The starting design was a 71-residue helical minibinder, set against a hydrogenase maturation protease from Ectothiorhodospira.

Target sequence: MGVLVIGIGSPFGEDTLGWEAVETLPPISGVNTLTLDRPGAGLIEAMKEQHSVILVDAMDAGGPPGAVHALSMDDLVHPDTTVSSHNLGVVGALALGKAMGVLPPTVHIIGIQMGSTPMPDEIRKSALARIHQQIRDWIS

Starting binder: MRVRFSDFEEALENLSPESLERLRDFLRSVFRGDYSEEGYEQFRSELSGASTNPYWKYLLAQIEEIYYEAR

Modelled complex:
């Protein structure tokens, strides 16, 4: 029974933390990794025939930049202001995947709080360590 | 505006069975690579008013992004 960890990132705004978390995750038996540049068709395709998926995605979920949130699908929200296509895309993609019958039985989400400025290196490293630990906790 | 997974689930549940199957068929065709601009325009014309649920328009926007990403 395997786990797929998917890091979703954006080259714009220099937010690649989801990609970096996946790319720096030490190899774990039974765990595969994937990076995507958007939560769209590729996400739905990647979820097909998976038992467990862990999504790592940057979001505006409140709290200080670098805060790491262990979330369920129902915890994902779009902010009250202008559209943040990133968060809305994950929620919509998951809903459409469910409607198509391709959603895995288990979906975990790690949300990384982003700020308006580039994340300082020390905070970035701390966030990566916390993301890796959350992944290990769910797998064990 | 706060849009949750359950809001999208509700919007999908509010579709008629016929509209939901049409949506599924369209999405399956997109993932098979079997799509065209005419096919997408027909889908939008048929389904844009398929639900009065306020979150339906956000799902339609997501479907449009998926369509253009896939082509």
């Amino acid at each position: 029974m395997g786990v797929l960890v998917i890091g979703i990132g954006s080259p714009f705004g220099e937010d690649t933390l989801g990609w970096e978390a996946v790319e720096t995750l030490p190899p774990i038996s039974g765990v595969n990794t994937l990076t995507l540049d958007r939560p769209g068709a590729g996400l739905i395709e990647a979820m097909k025939e998976q038992h467990s998926v862990i999504l790592v995605d940057a979001m505006d979920a409140g709290g200080p930049p670098g805060a790491v949130h262990a979330l369920s699908m129902d915890d994902l929200v779009h902010p009250d202001t202008t559209v943040s296509s990133h968060n809305l895309g994950v929620v919509g993609a998951l809903a459409l995947g469910k409607a198509m019958g391709v959603l895995p039985p288990t979906v975990h989400i790690i949300g990384i709080q982003m700020g308006s400025t580039p994340m300082p290196d020390e905070i970035r490293k701390s966030a990566l360590a916390r993301i890796h630990q959350q992944i290990r906790d769910w797998i064990s | 505006m706060r849009v949750r997974f359950s809001d999208f689930e509700e919007a999908l549940e509010n579709l008629s069975p016929e509209s939901l199957e049409r949506l599924r068929d369209f999405l399956r065709s997109v993932f098979r690579g079997d799509y065209s601009e005419e096919g997408y325009e027909q889908f939008r014309s048929e389904l844009s008013g398929a639900s009065t649920n306020p979150y339906w328009k956000y799902l339609l926007a997501q479907i449009e992004e998926i369509y253009y990403e896939a082509r």

The binder's N-terminal loop ran along the target's V77 to D80, making backbone hydrogen bonds. Its helices 1, 2 and 4 gathered around the largely nonpolar target helix bearing V91 to M100, while binder F31, I66 and E69 reached a neighbouring patch around target A41. All structures and binding effects described here came from computation, not experiment. Each variant was made from, and compared with, the template, meaning the best design up to that point.

## Variant 1: positions 2 and 23

The binder received R to V at position 2 and L to Q at position 23. R2 had rested on target V77, while L23 had no lasting target contact. Computed binding fell steeply, and no reliable pose emerged. L23 may have supported the binder's own fold, which a polar glutamine could unsettle, but the two effects were inseparable.

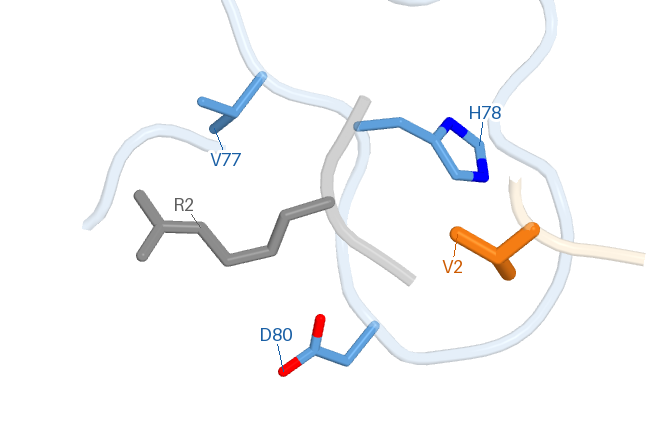
R to V at position 2, overlaid on the template's pose near target V77, H78 and D80, with the old side chain gray, the new one orange and target residues blue. Here and below, any dashes link polar atoms that lie close in one sampled model; the text goes by what most predictions agree on, which may be fewer bonds.

## Variant 2: positions 1 and 8

This variant combined M to W at position 1 with F to H at position 8. M1 had hydrogen-bonded to target D80, and F8 had covered L88, V91, G92 and A95. It was a poorer predicted binder. W1 made no stable contact, and H8 kept only V91 and A95. Lost loop bonding or a polar ring on a nonpolar surface could have been responsible.

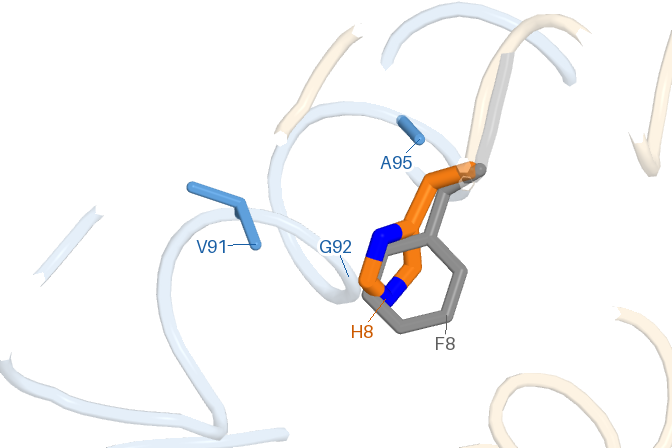
F to H at position 8 near target V91, G92 and A95, with the template overlaid on the new pose.

## Variant 3: positions 24, 28, 31 and 62

The replacements were R to W at position 24, R to K at 28, F to T at 31 and Q to N at 62. On the target, R24 had bonded to A99's backbone, R28 had grazed M100, F31 had covered A41, I44, E45 and M100, and Q62 had met G92 and L96. Computed binding went down sharply. The pose shifted, with W24 on I44 and M100, T31 only brushing A41, and K28 and N62 out of contact. The smaller side chains at 31 and 62 probably filled the interface less well.

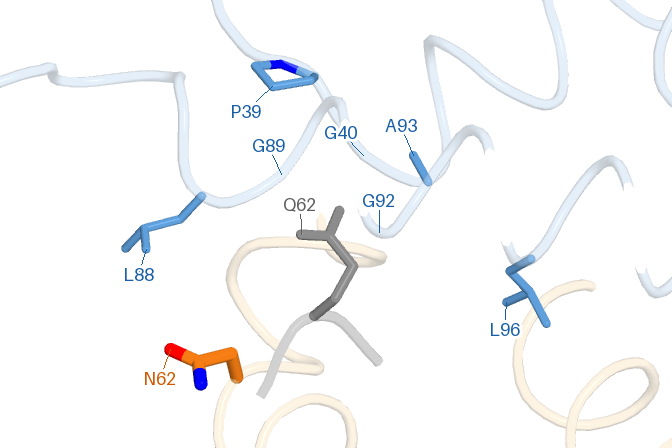
Q to N at position 62, with target residues including G92 and L96.

## Variant 4: positions 2, 5, 63 and 65

Here the binder took R to Y at position 2, F to Y at 5, I to G at 63 and E to H at 65. R2 had touched target V77, F5 had nestled among M73, L94, A95 and K98, I63 had met L96, and E65 had skimmed S85. Predicted binding was far poorer, with no dependable pose. A buried hydroxyl at 5 or a helix-loosening glycine at 63 might explain it.

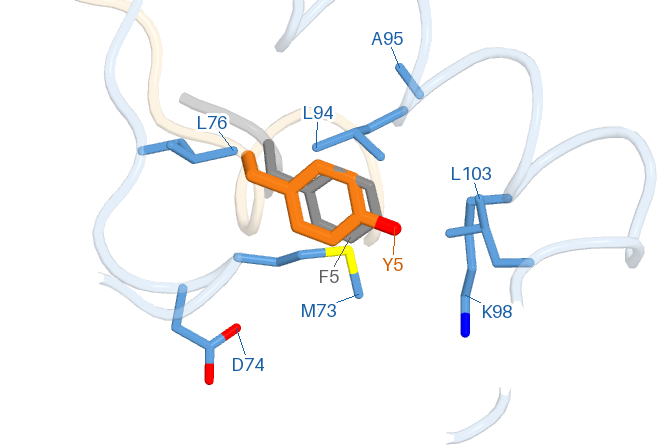
F to Y at position 5, with target residues including M73, L94, A95 and K98.

## Variant 5: positions 4 and 23

R to F at position 4 accompanied L to H at position 23. Only R4 had steadily touched the target, at V77. Computed binding dropped heavily, and the binder could not be placed with confidence. A polar residue at 23 was again suspect, though not tested alone.

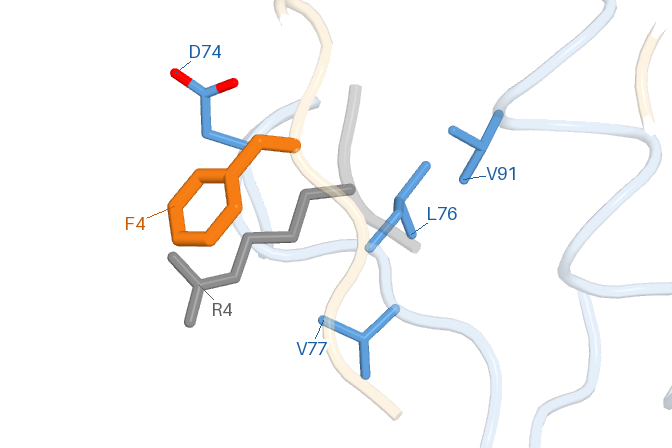
R to F at position 4, overlaid on the template's pose near target D74, L76, V77 and V91.

## Variant 6: positions 3 and 31

The changes were V to F at position 3 and F to W at position 31. V3 had packed and backbone-bonded against target H78, and F31 had spanned A41, I44, E45 and M100. Computed binding went down. F3 held H78 and added L88, but W31 retained only I44 and M100, and binder E69 stopped packing on A41. The indole was perhaps too bulky for this patch.

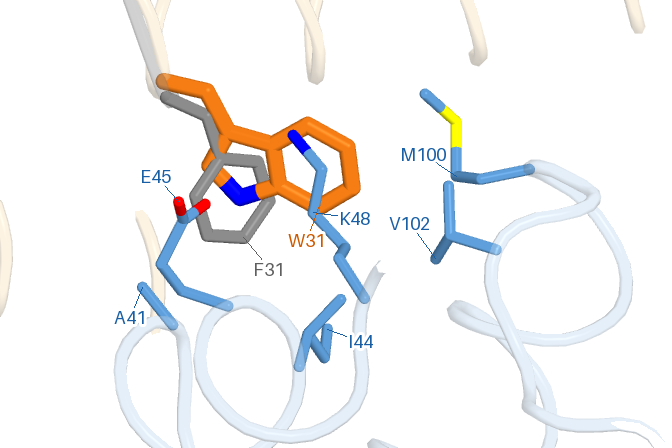
F to W at position 31, with target residues including A41, I44, E45 and M100.

## Variant 7: positions 1, 5, 24 and 63

This variant carried M to F at position 1, F to M at 5, R to N at 24 and I to L at 63. The original residues had engaged the target's D80, M73 pocket, A99 and L96, respectively. It was a much poorer predicted binder and lacked a credible pose. Losing the ring at 5 or arginine's reach at 24 could have mattered.

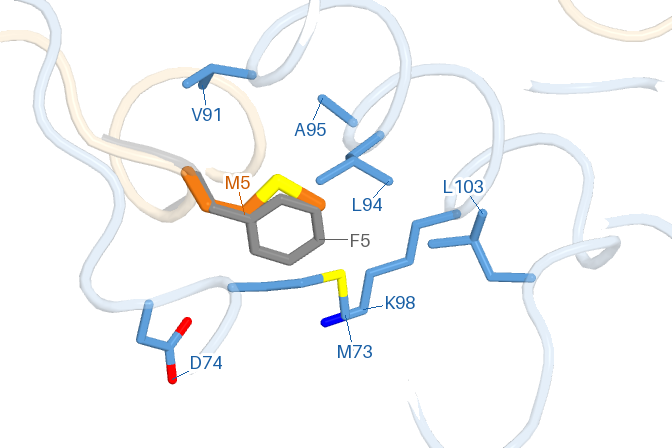
F to M at position 5, with target residues including M73, L94, A95 and K98.

## Variant 8: positions 8 and 9

F to H at position 8 was paired with E to K at position 9. F8 had lain over target L88, V91, G92 and A95, while E9 had formed a salt bridge with K98, close to the like-charged D74. Computed binding declined severely. The binder shifted, H8 lost L88, K9 moved onto V77, and V3 lost its backbone bond to target H78. The polar histidine and the broken salt bridge may have acted together.

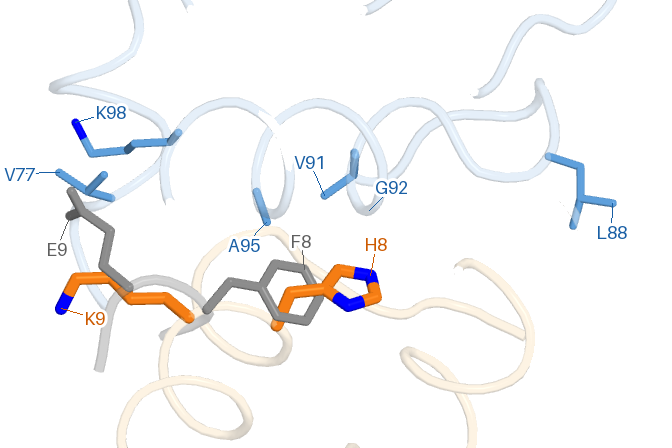
F to H at position 8 and E to K at position 9, with target residues including V77, V91, A95 and K98.

## Variant 9: positions 27 and 65

The binder received L to A at position 27 and E to L at position 65. L27 had bridged target L96 and M100, whereas E65 had only grazed S85. The result was a poorer predicted binder. A27 reached just M100, and L65 still merely brushed S85, pointing to lost nonpolar packing at 27 as the likelier cause.

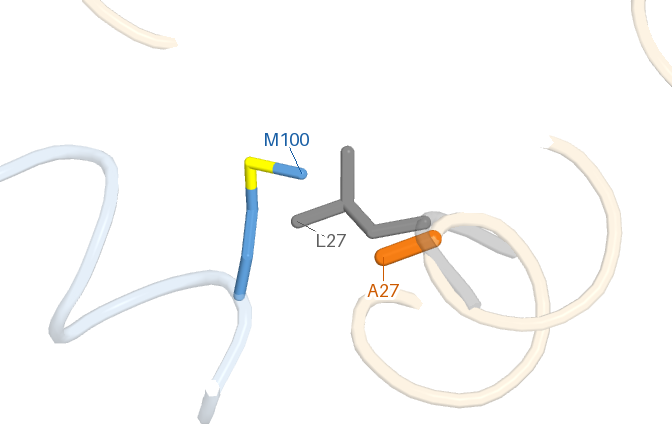
L to A at position 27 beside target M100, with the template overlaid on the new pose.

## Variant 10: positions 3 and 9

V to A at position 3 came with E to R at position 9. V3 had packed and bonded against target H78, and E9 had paired with K98. Computed binding was essentially unchanged. A3 kept the backbone bond, and R9 formed a salt bridge with target D74 instead. Position 9 apparently could pair with either charged neighbour. The template was retained.

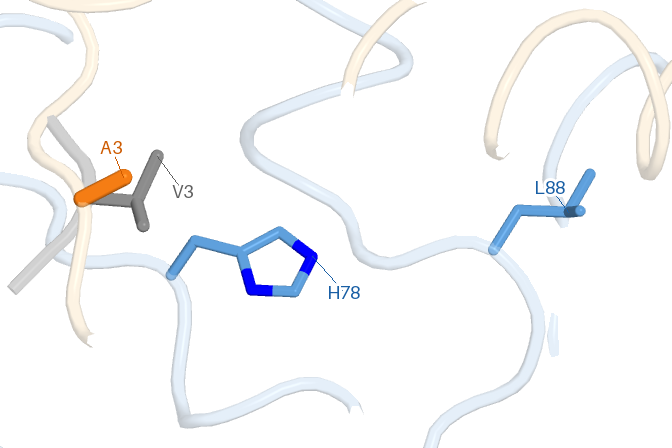
V to A at position 3, near target H78 and L88.

## Variant 11: positions 5, 6, 59 and 62

The replacements were F to G at position 5, S to H at 6, L to N at 59 and Q to E at 62. F5 had occupied the target's M73 pocket, S6 had skimmed D74, L59 had met L96, and Q62 had touched G92 and L96. Computed binding plunged, leaving no trustworthy pose. Emptying the pocket and putting a polar amide beside L96 were plausible causes.

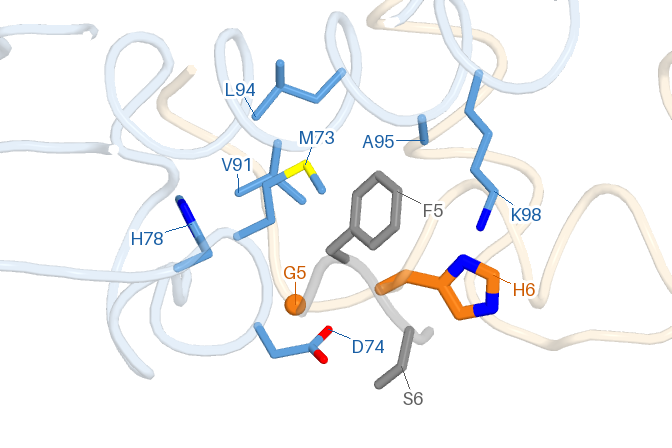
F to G at position 5 and S to H at position 6, overlaid on the template's pose near target residues including M73, D74 and L94.

## Variant 12: positions 5 and 23

This variant joined F to W at position 5 with L to D at position 23. F5 had sat among target M73, L94, A95 and K98, and L23 had made no steady contact. It was a far poorer predicted binder, without a convincing pose. Aspartate may have disrupted the binder's core, though the larger ring could also have contributed.

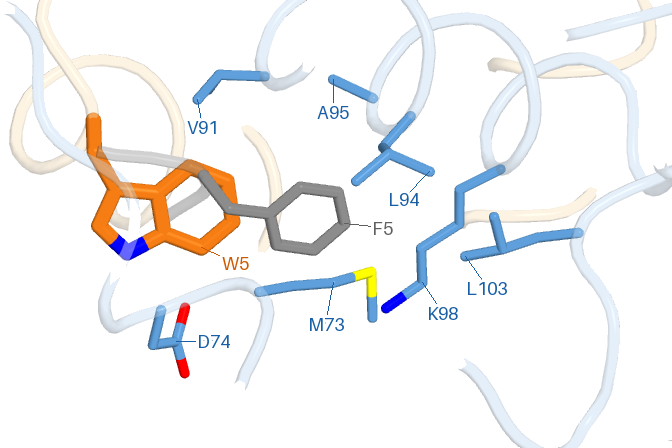
F to W at position 5, overlaid on the template's pose near target residues including M73, L94 and K98.

## Variant 13: positions 5 and 63

F to W at position 5 was next combined with I to M at position 63. F5 had filled the target's M73 pocket, and I63 had touched L96. Computed binding went down. W5 added target D74, V91 and L103, and M63 stayed on L96, so the contacts did not explain the decline. Because tryptophan could be accommodated here, D23 became the likelier cause of the previous variant's lost pose.

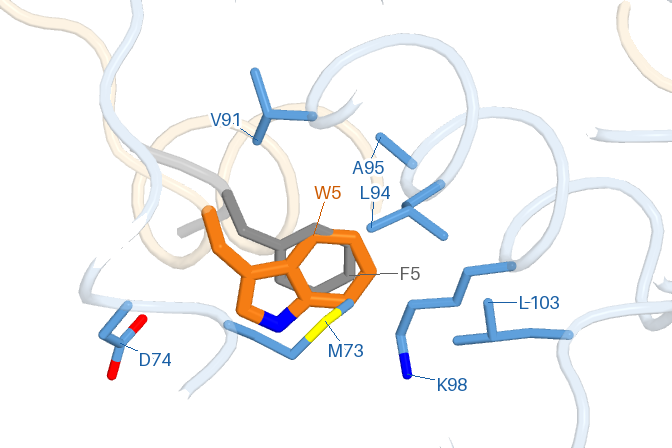
F to W at position 5, with target residues including M73, D74, V91 and L103.

## Variant 14: positions 31 and 62

The binder took F to L at position 31 and Q to E at position 62. F31 had covered target A41, I44, E45 and M100, and Q62 had lain against G92 and L96. Computed binding went up, and this became the template. Both new residues kept those partners, while binder R4 and F5 gained contact with target D74. Leucine may have fitted more comfortably, and glutamate preserved glutamine's reach, but neither could be credited alone.

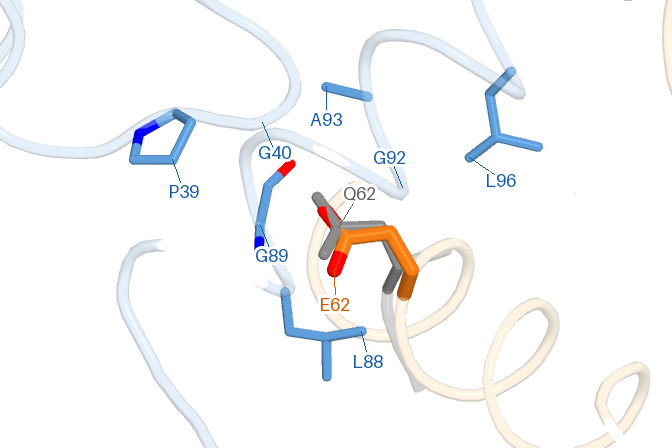
Q to E at position 62, with target residues including L88, G92 and L96.

## Variant 15: positions 27 and 59

L to F at position 27 accompanied L to S at position 59. Both leucines had touched target L96, and L27 also M100. Computed binding fell a long way, and no reliable pose remained. Crowding at 27 or lost nonpolar bulk at 59 may have spoiled the packing around L96.

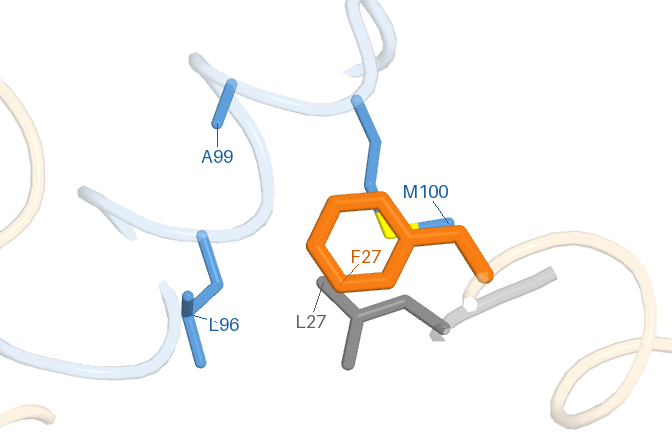
L to F at position 27, overlaid on the template's pose near target L96, A99 and M100.

## Variant 16: positions 6, 35, 58 and 63

The changes were S to K at position 6, Y to M at 35, Y to F at 58 and I to A at 63. In this template, S6 had hydrogen-bonded to target D74, Y35 had no stable contact, Y58 had grazed T81, and I63 had met L96. The variant was a better predicted binder and became the template. A63 still touched L96, while K6, M35 and F58 had no lasting target partners. The contacts left the gain unexplained, although alanine's preference for helices might have helped.

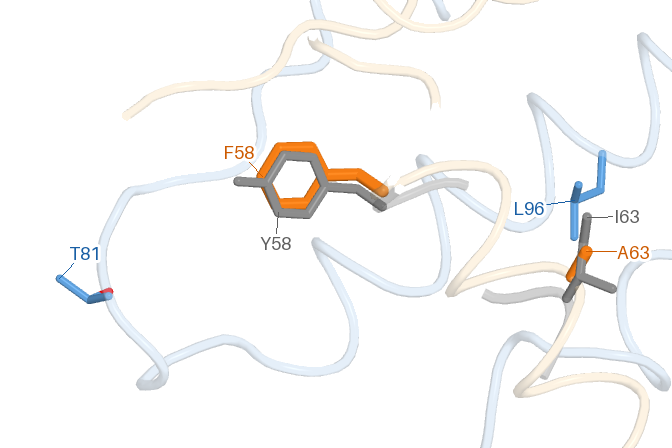
Y to F at position 58 and I to A at position 63, with target T81 and L96.

## Variant 17: positions 8 and 24

This variant combined F to N at position 8 with R to L at position 24. F8 had rested on target V91 and A95, and R24 had packed against A99 and bonded to its backbone. Computed binding went down greatly, with no dependable pose. Leucine could not supply that hydrogen bond, and asparagine probably suited the nonpolar surface poorly.

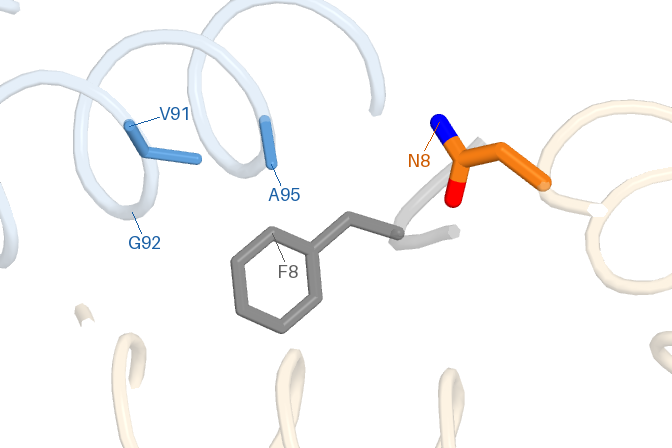
F to N at position 8, overlaid on the template's pose near target V91, G92 and A95.

## Variant 18: positions 8 and 70

F to A at position 8 came with A to V at position 70. F8 had touched target V91 and A95, while A70 had no steady partner. Computed binding rose, and both replacements were kept. A8 only brushed A95 and V70 grazed A41, but binder F58 now packed on target H78, V91 and G92. Removing one ring may have made room for another, suggesting that the trouble with histidine and asparagine at 8 lay in polarity more than size.

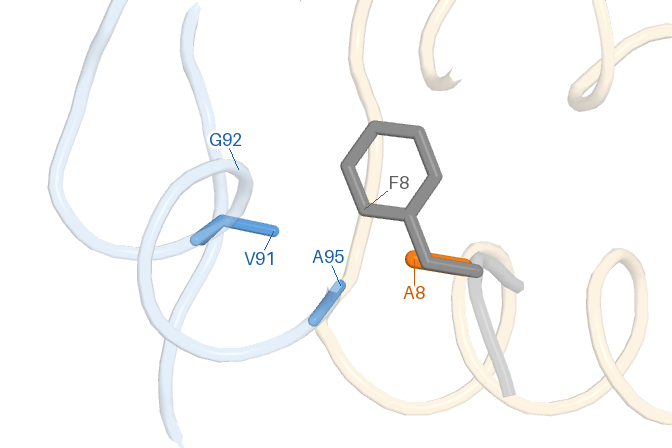
F to A at position 8, near target V91, G92 and A95.

## What the predictions favored

Variant 18 was the best design overall, a far better predicted binder than the start, with a confidently modelled interface. It carried K6, A8, L31, M35, F58, E62, A63 and V70.

Final binder: MRVRFKDAEEALENLSPESLERLRDFLRSVLRGDMSEEGYEQFRSELSGASTNPYWKFLLAEAEEIYYEVR

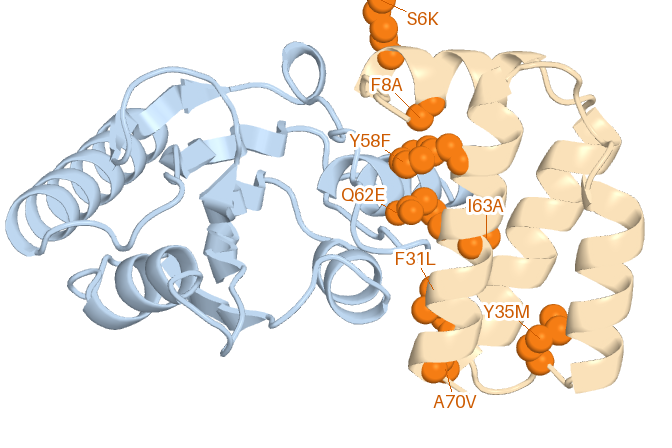
The whole final complex, with the target pale blue, the binder pale orange and side chains differing from the start as orange spheres.

The predictions favored well-fitted nonpolar side chains around the target's V91 to M100 helix: phenylalanine at binder position 5 against M73 and L94, leucine at 27 against L96 and M100, and leucine at 31 between A41 and M100. Alanine sufficed at 8 and 63, with phenylalanine at 58 covering V91 and G92.

Polar contacts framed this core. The binder's N-terminal backbone bonded to target H78 and D80, R24 and E69 to the backbones of A99 and A41, and E65 to H86. Position 9 suited a charged residue able to pair with target K98 or D74, and position 62 a side chain long enough to reach G92.

The predictions went against polar replacements at 8, 23 and 59, larger rings at 5, 27 and 31, and the loss of R24. Since replacements always came in groups, these preferences remained inferences.